User: The target is an HTH cro/C1-type domain-containing protein, paired with a 63-residue minibinder.

Target: MDVGKRLKEAREAKGLSQRQLASRSGVTNGTISMIEQNRSSPSVGSLKKVLEGISMSLSEFFSAEKEAGEEYFFASDELKELSPGALSKIGATGNLDQASFRQVGDASRHSLQVLYECYPSGTDTGEDMLRHEAEEAGVVISGEIEVTVGDRVQVLKAGDAYLFDSRLPHRFRNISDTDCVIVSACTPPSF

Starting binder: SVRREFIRMLTDQLVKEEIEENGGGGKTYAQLRRIAAREARQTMYGMTYRAMRDFIAFLKVLQ

Computed backbone of the complex, before any changes:
């Protein structure tokens, strides 16, 4: 990625001059100019500060999103990593820092949310149980996962599946010593 | 993996910048790494692996 070119494009998309961006970011006009010309490589902190002047995160800056509705197919490296904060909205309180939930496309524009989920050994959605207004299903691709739905508990292994009303309290935890991979779907999108 | 490399490299860079800019702010190295790792994970959210590779390439220029 050409950081200088990308910054110029992002600034121009907001209709800002270099001087206006410098003022909003609390940096010098020379700083903006040198970054855009690739004459200096900014520190992470400096780049973040500049991007705050256009209300853009580092994540957004390095992410190229294709126009909505133009793509039907996604390469394995084009799935989007979801925030644990999104899961907190549905009750996740456990240790999910090592877990990964990658989304197919932009679920907010669809009635269906599909996730590629990875639960390393010891990960857990939490004792407070998940609940949300949806129906969900998944298939275990590899490894195993303990799934609780209401009062029922089952360890699912590769090839096994679940399907339930997400309003029932539910919990996923990996009590095994290997990673678990699940492909899941939820309708409507819950986060 | 791309995810693990991204988190490690961004954490390393954030700790380096904090030490260089603020002397660590009175925190131990372990405390700095924990804070930086949390920030690196927060930054990762919303990214594809393709975007993470672009960010890693940027970090390599700094290091």
């Amino acid at each position: 990625m050409d950081v200088g070119k990308r910054l110029k494009e992002a600034r121009e998309a907001k209709g800002l001059s270099q001087r206006q961006l410098a003022s909003r970011s609390g940096v010098t006009n020379g700083t903006i100019s040198m970054i855009e010309q690739n004459r200096s490589s900014p520190s992470v902190g400096s780049l973040k500060k500049v991007l705050e002047g256009i209300s853009m995160s580092l994540s957004e800056f390095f992410s190229a999103e294709k126009e909505a509705g133009e793509e039907y197919f996604f390469a394995s490296d084009e799935l989007k990593e979801l925030s644990p904060g999104a899961l907190s909205k549905i009750g996740a309180t456990g240790n999910l820092d090592q877990a990964s939930f990658r989304q197919v496309g932009d679920a907010s524009r669809h009635s269906l949310q599909v996730l590629y989920e990875c639960y390393p050994s010891g990960t857990d959605t939490g004792e407070d149980m998940l609940r949300h207004e949806a129906e969900e299903a998944g298939v275990v691709i590899s490894g195993e996962i303990e799934v609780t739905v209401g009062d029922r508990v089952q360890v699912l292994k590769a090839g096994d599946a679940y399907l339930f009303d997400s309003r029932l309290p539910h919990r996923f935890r990996n009590i095994s010593d290997t990673d678990c991979v699940i492909v899941s779907a939820c309708t409507p999108p819950s986060f | 993996s791309v995810r693990r490399e991204f988190i490690r490299m961004l954490t390393d860079q954030l700790v380096k910048e904090e030490i260089e800019e603020n002397g660590g702010g009175g925190k131990t190295y372990a405390q700095l790494r924990r804070i930086a790792a949390r920030e690196a994970r927060q930054t990762m959210y919303g990214m594809t692996y393709r975007a993470m590779r672009d960010f890693i390439a940027f970090l390599k220029v700094l290091q």

Where does the binder sit?

Expert: It covers the target's N-terminus, the helices and loops around S41–K48 and L58–A64, and loops and strands spanning D77–P84 and D97–R102. All structures and outcomes here are computed, not measured.

User: Binder T48 touches target E78, L79 and K80; binder A51 touches target S63. Does the T48S/A51D mutant gain or lose affinity?

Expert: Neither; predicted affinity is about unchanged. S48 hydrogen-bonds to target D77's backbone and D51 forms a salt bridge with target K80, perhaps offsetting threonine's lost packing. The start remains the incumbent, the best design so far, on which each mutant is built and judged.

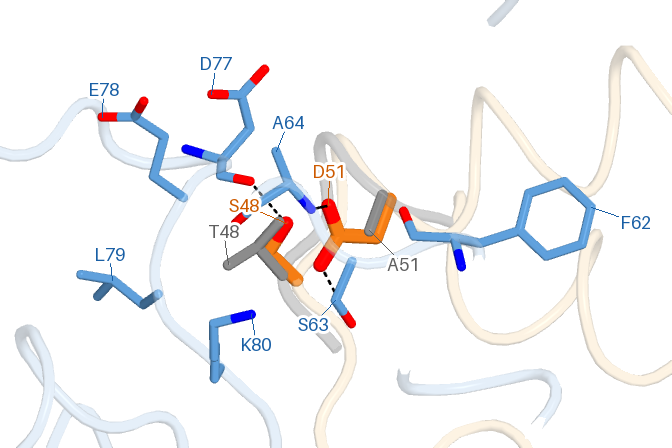
T48S and A51D near target S63, D77 and K80, with old side chains gray, new ones orange and target residues blue. Each close-up shows one of several predicted models, with close polar atoms joined by dashes; only those that persist from model to model count as bonds in the text.

User: Binder R50 pairs with target D77 and E78, F58 contacts target V3, P42, L47 and F62, and L62 meets target S41 and S43. Does R50K/F58Y/L62H improve recognition?

Expert: No, predicted recognition worsens. Y58 and H62 hydrogen-bond to the target backbone around P42, but K50 loses the salt bridge to target D77. The new bonds may not repay burying polar groups.

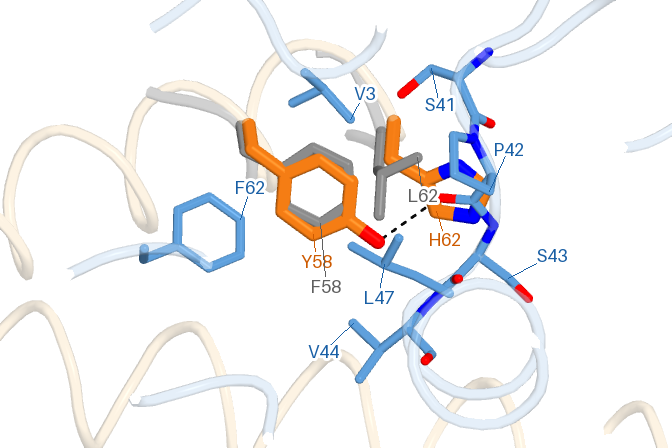
F58Y and L62H near target V3, S41, P42 and F62.

User: Binder L10 rests on target V44, and A51 on target S63. With L10M/A51N, gain, loss or no real change?

Expert: No real change is predicted. M10 only grazes target V44 and L58, while N51 hydrogen-bonds to target F62 and S63, possibly an even trade.

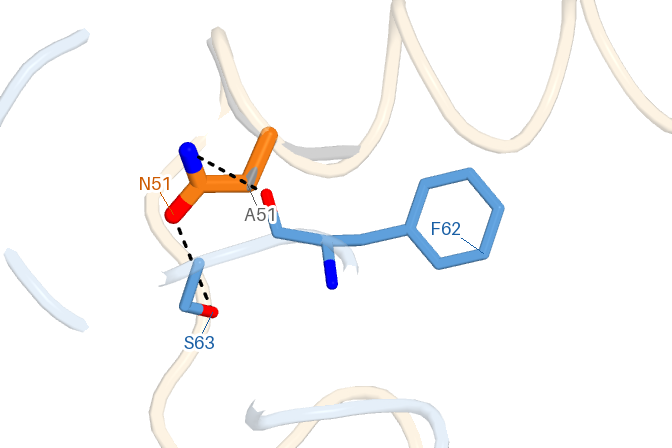
A51N beside target F62 and S63.

User: Binder E17 hydrogen-bonds to the backbone of target V44 and G45, R41 pairs with target D97, and F55 touches target L58 and F62. Predict how E17Y/R41A/F55S affects complex formation.

Expert: It is predicted to be strongly disfavoured. Those hydrogen bonds and the salt bridge vanish, and S55 keeps only target F62. Any of these losses could matter.

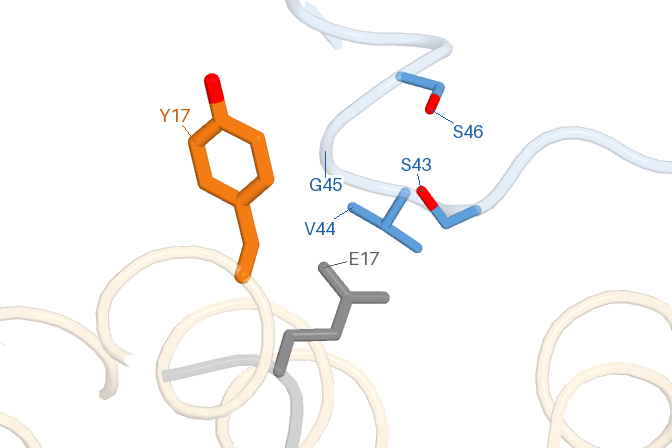
E17Y beside target S43, V44 and G45.

User: Binder A51 touches target S63, D54 target M1, and F55 target L58 and F62. Which way does affinity move with A51D/D54R/F55M?

Expert: Upward in the prediction, making this the incumbent. D51 and R54 hydrogen-bond to the backbone of target A64 and F62 respectively, while M55 lies against that F62. Added polar anchors beside a hydrophobic contact may explain it, though no swap is isolated.

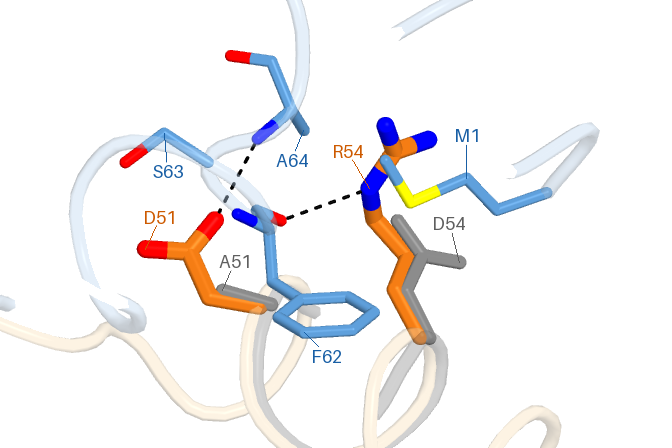
D54R and A51D near target M1, F62, S63 and A64.

User: Binder M55 contacts target F62, and L62 target S41 and S43. Does M55A/L62M gain or lose affinity?

Expert: It loses predicted affinity heavily. A55 still touches target F62, and M62 shifts to target S43 and V44. Alanine may be too small to fill the space.

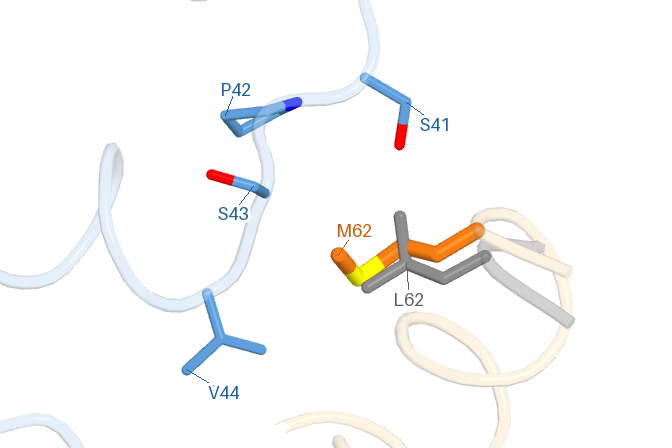
L62M beside target S41, S43 and V44.

User: Binder D51 meets target S63 and A64, R53 pairs with target D77, and M55 touches target F62. Does D51R/R53Y/M55K improve recognition?

Expert: No, predicted recognition worsens greatly. The binder cannot be placed reliably, so contacts offer no explanation. Reversing one charge, removing a salt bridge and putting lysine beside an aromatic patch are all plausible costs.

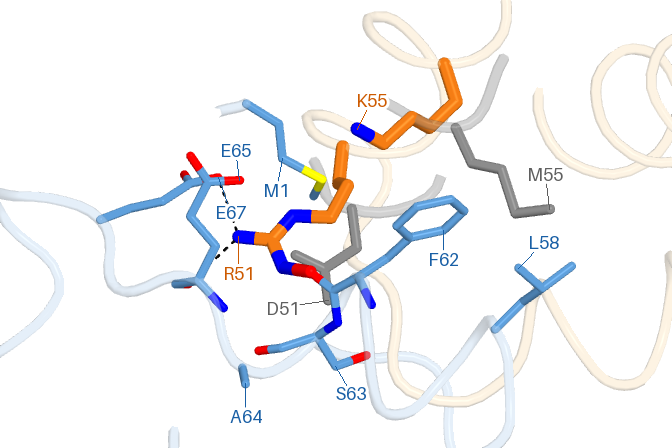
D51R and M55K with target F62, S63 and A64.

User: Binder R50 touches target A64 and pairs with target D77 and E78; L62 meets target S41 and S43. With R50K/L62H, gain, loss or no real change?

Expert: A predicted loss. H62 hydrogen-bonds to target S41 and P42, while K50 keeps a salt bridge only to target E78. Arginine's broader charged tip may span two acids better.

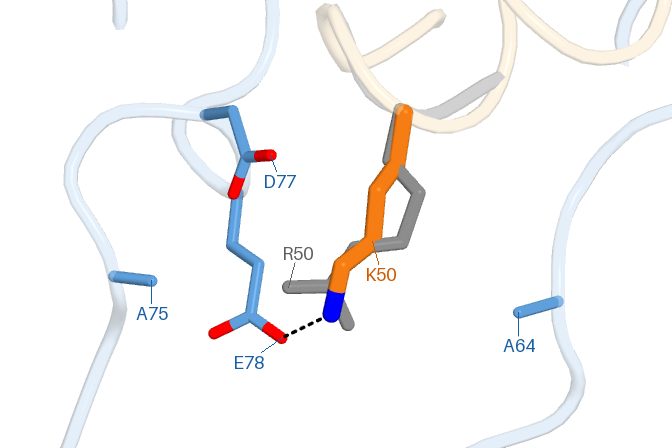
R50K near target A64, D77 and E78.

User: Binder Y45 lies along target E81–P84, Y49 against target D77 and R102, and D51 by target S63 and A64. What does Y45W/Y49N/D51E do to complex formation?

Expert: It is predicted to be strongly disfavoured. W45 keeps only target S83 and P84, N49 loses target R102, and E51 loses the bond to target A64. These positions may depend on precise shape and reach.

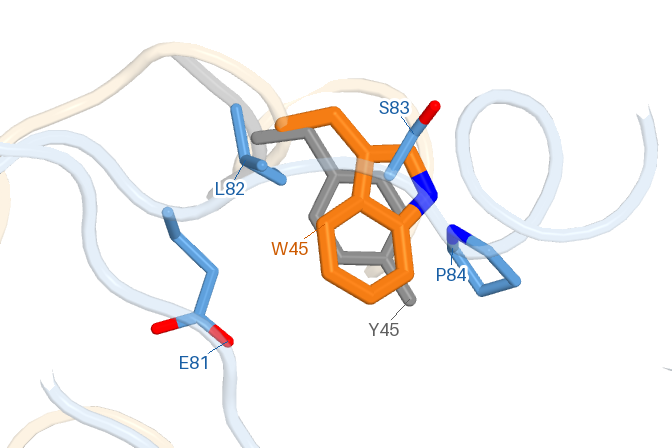
Y45W beside target E81, L82, S83 and P84.

User: Binder F58 nestles among target V3, P42, L47 and F62, with L62 on target S41 and S43. Where does affinity go with F58Y/L62H?

Expert: Sharply downward, by prediction. Y58 hydrogen-bonds to target P42's backbone and H62 to target S41, but packing against target P42, L47 and S43 disappears, perhaps outweighing those bonds.

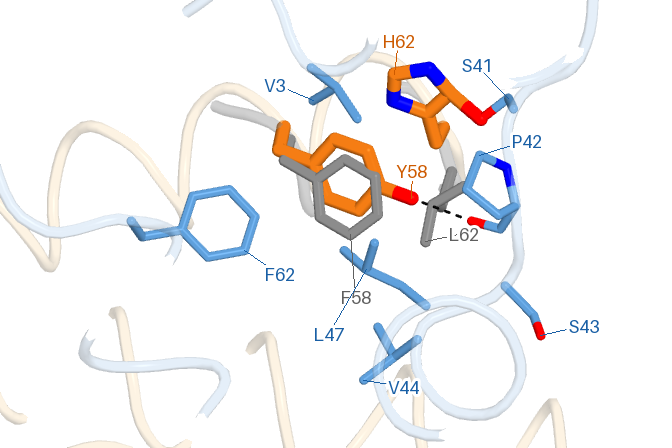
F58Y and L62H near target S41, P42, S43 and L47.

User: Binder T48 touches target E78–K80, and F58 occupies that same hydrophobic patch. Does T48S/F58Y gain or lose affinity?

Expert: It gains predicted affinity and becomes the incumbent. Y58 hydrogen-bonds to target P42's backbone while touching target V3, S41, P42 and F62. S48 bonds to target D77's backbone, and binder D51 gains a hydrogen bond to target S63 and a salt bridge to target K80. The smaller serine may let that bridge form, but both swaps appear in earlier mutants without benefit, so context seems to matter.

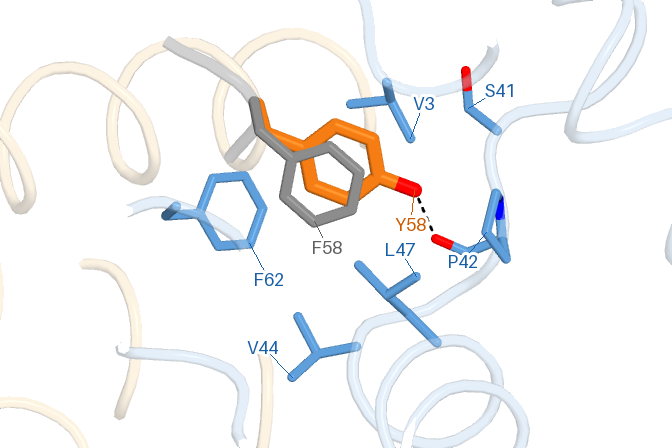
F58Y among target V3, S41, P42 and F62.

User: Binder Y49 contacts target D77 and R102, and L62 target S41 and S43. Does Y49R/L62H improve recognition?

Expert: No, predicted recognition is far worse. R49 pairs with target E81 but sits near target R102, which may repel it. H62 again hydrogen-bonds to target S41 and P42 while leaving target S43.

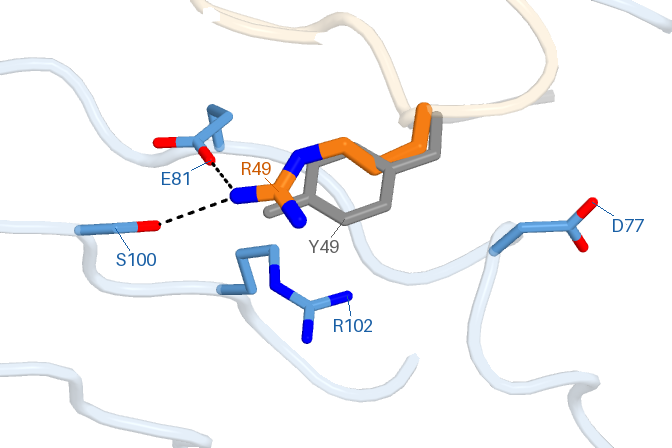
Y49R near target D77, E81 and R102.

User: Binder Y29 has no lasting target contact, E39 pairs with target K48, and L62 meets target S41 and S43. With Y29R/E39Y/L62H, gain, loss or no real change?

Expert: A large predicted loss. R29 stays unengaged, Y39 touches target K48 and L58 without a salt bridge, and H62 bonds to target S41 and P42. Binder Y58 stops packing against those two, suggesting competition with histidine.

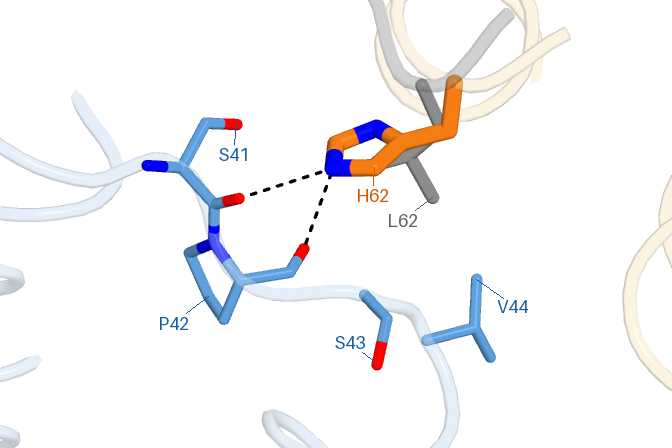
L62H beside target S41, P42 and S43.

User: Binder I19 makes no consistent contact, and L62 touches target S41 and S43. Predict complex formation for I19L/L62H.

Expert: It is predicted to be strongly disfavoured. L19 stays unengaged, H62 bonds to target S41 and P42, and binder Y58 loses target S41. Histidine is the likelier cause, although I19L could affect the binder's fold.

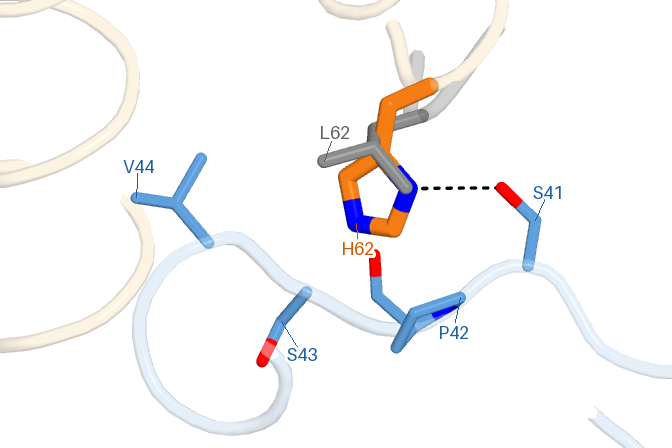
L62H against target residues S41–V44.

User: Binder L14 touches target V44. G46 and M47 make backbone hydrogen bonds with target E81, and M47 also touches target S59. Which way does affinity move with L14F/G46A/M47I?

Expert: Steeply downward in the prediction. Those contacts persist, so they explain little, though binder T43 loses target L58 and D51 its bridge to target K80. Replacing glycine and adding a branched neighbour might strain the loop.

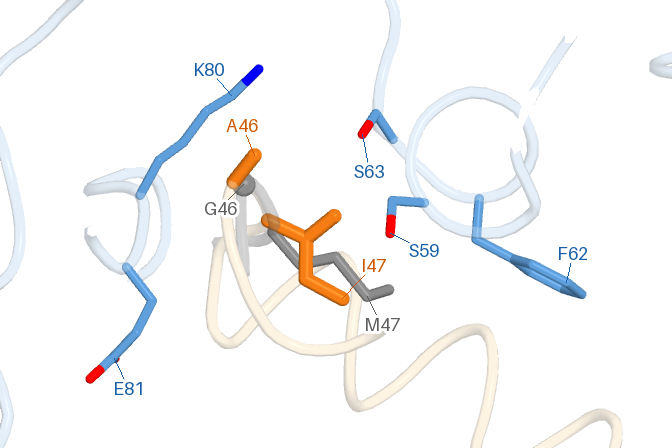
M47I and G46A near target S59, K80 and E81.

User: Binder Y45 covers target L82–P84, M47 meets target S59 and E81, and V61 just brushes target S41. Does Y45E/M47I/V61Y gain or lose affinity?

Expert: It loses a great deal of predicted affinity. E45 gives up target L82, I47 keeps its contacts, and Y61 hydrogen-bonds to target S41. Binder D51's bridge to target K80 breaks again, possibly through M47I, and binder Y58 and L62 lose some packing, perhaps from crowding.

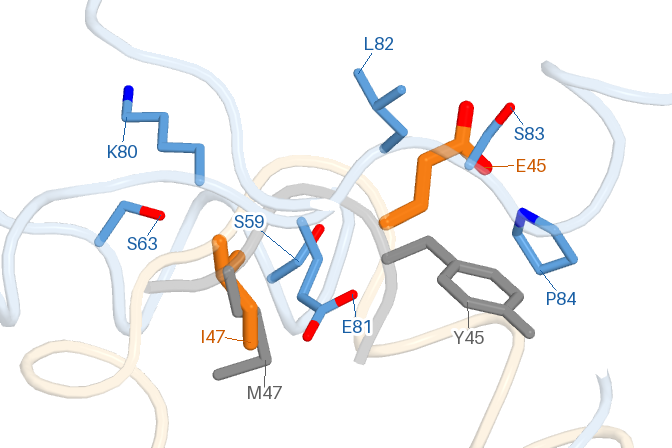
Y45E and M47I near target S59, K80, L82 and P84.

User: Which design is best overall?

Expert: The incumbent carrying T48S, A51D, D54R, F55M and F58Y. It has a confidently modelled interface and is predicted to bind better than the start.

Final binder: SVRREFIRMLTDQLVKEEIEENGGGGKTYAQLRRIAAREARQTMYGMSYRDMRRMIAYLKVLQ

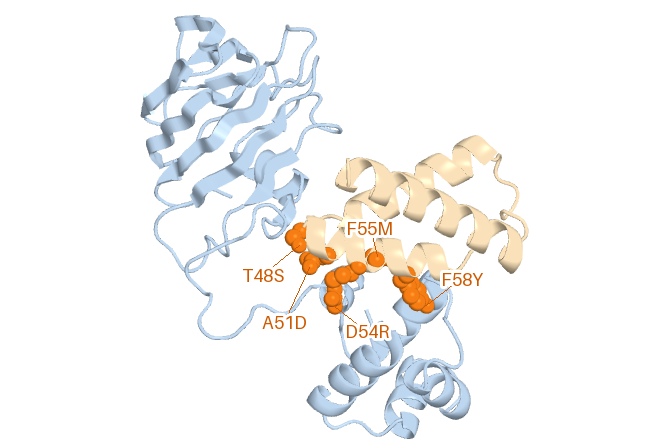
The final complex, with the target pale blue, the binder pale orange and side chains differing from the start as orange spheres.

User: What does this target want from a binder?

Expert: The predictions favour a loop whose backbone pairs with target E81, using binder G46 and M47, flanked by aromatic Y45 and small, polar S48. On the third helix, they favour Y49 against target R102, arginines at 50 and 53 facing the target's acidic D77–E78 loop, D51 reaching target K80, and R54 reaching the target backbone.

Target F62 appears to suit a sizeable hydrophobic residue at binder 55 and an aromatic at 58, where tyrosine adds a backbone hydrogen bond. The favoured design also keeps binder L10, L14 and E17 around target V44, and salt bridges from binder R3 and E39 to target E81 and K48.

The predictions argue most consistently for keeping binder L62: every mutant with histidine there fares worse despite new hydrogen bonds. They also discourage small or charged residues at binder 55, isoleucine at 47, and giving up salt bridges. Because the swaps come in groups, each single-position preference remains an inference.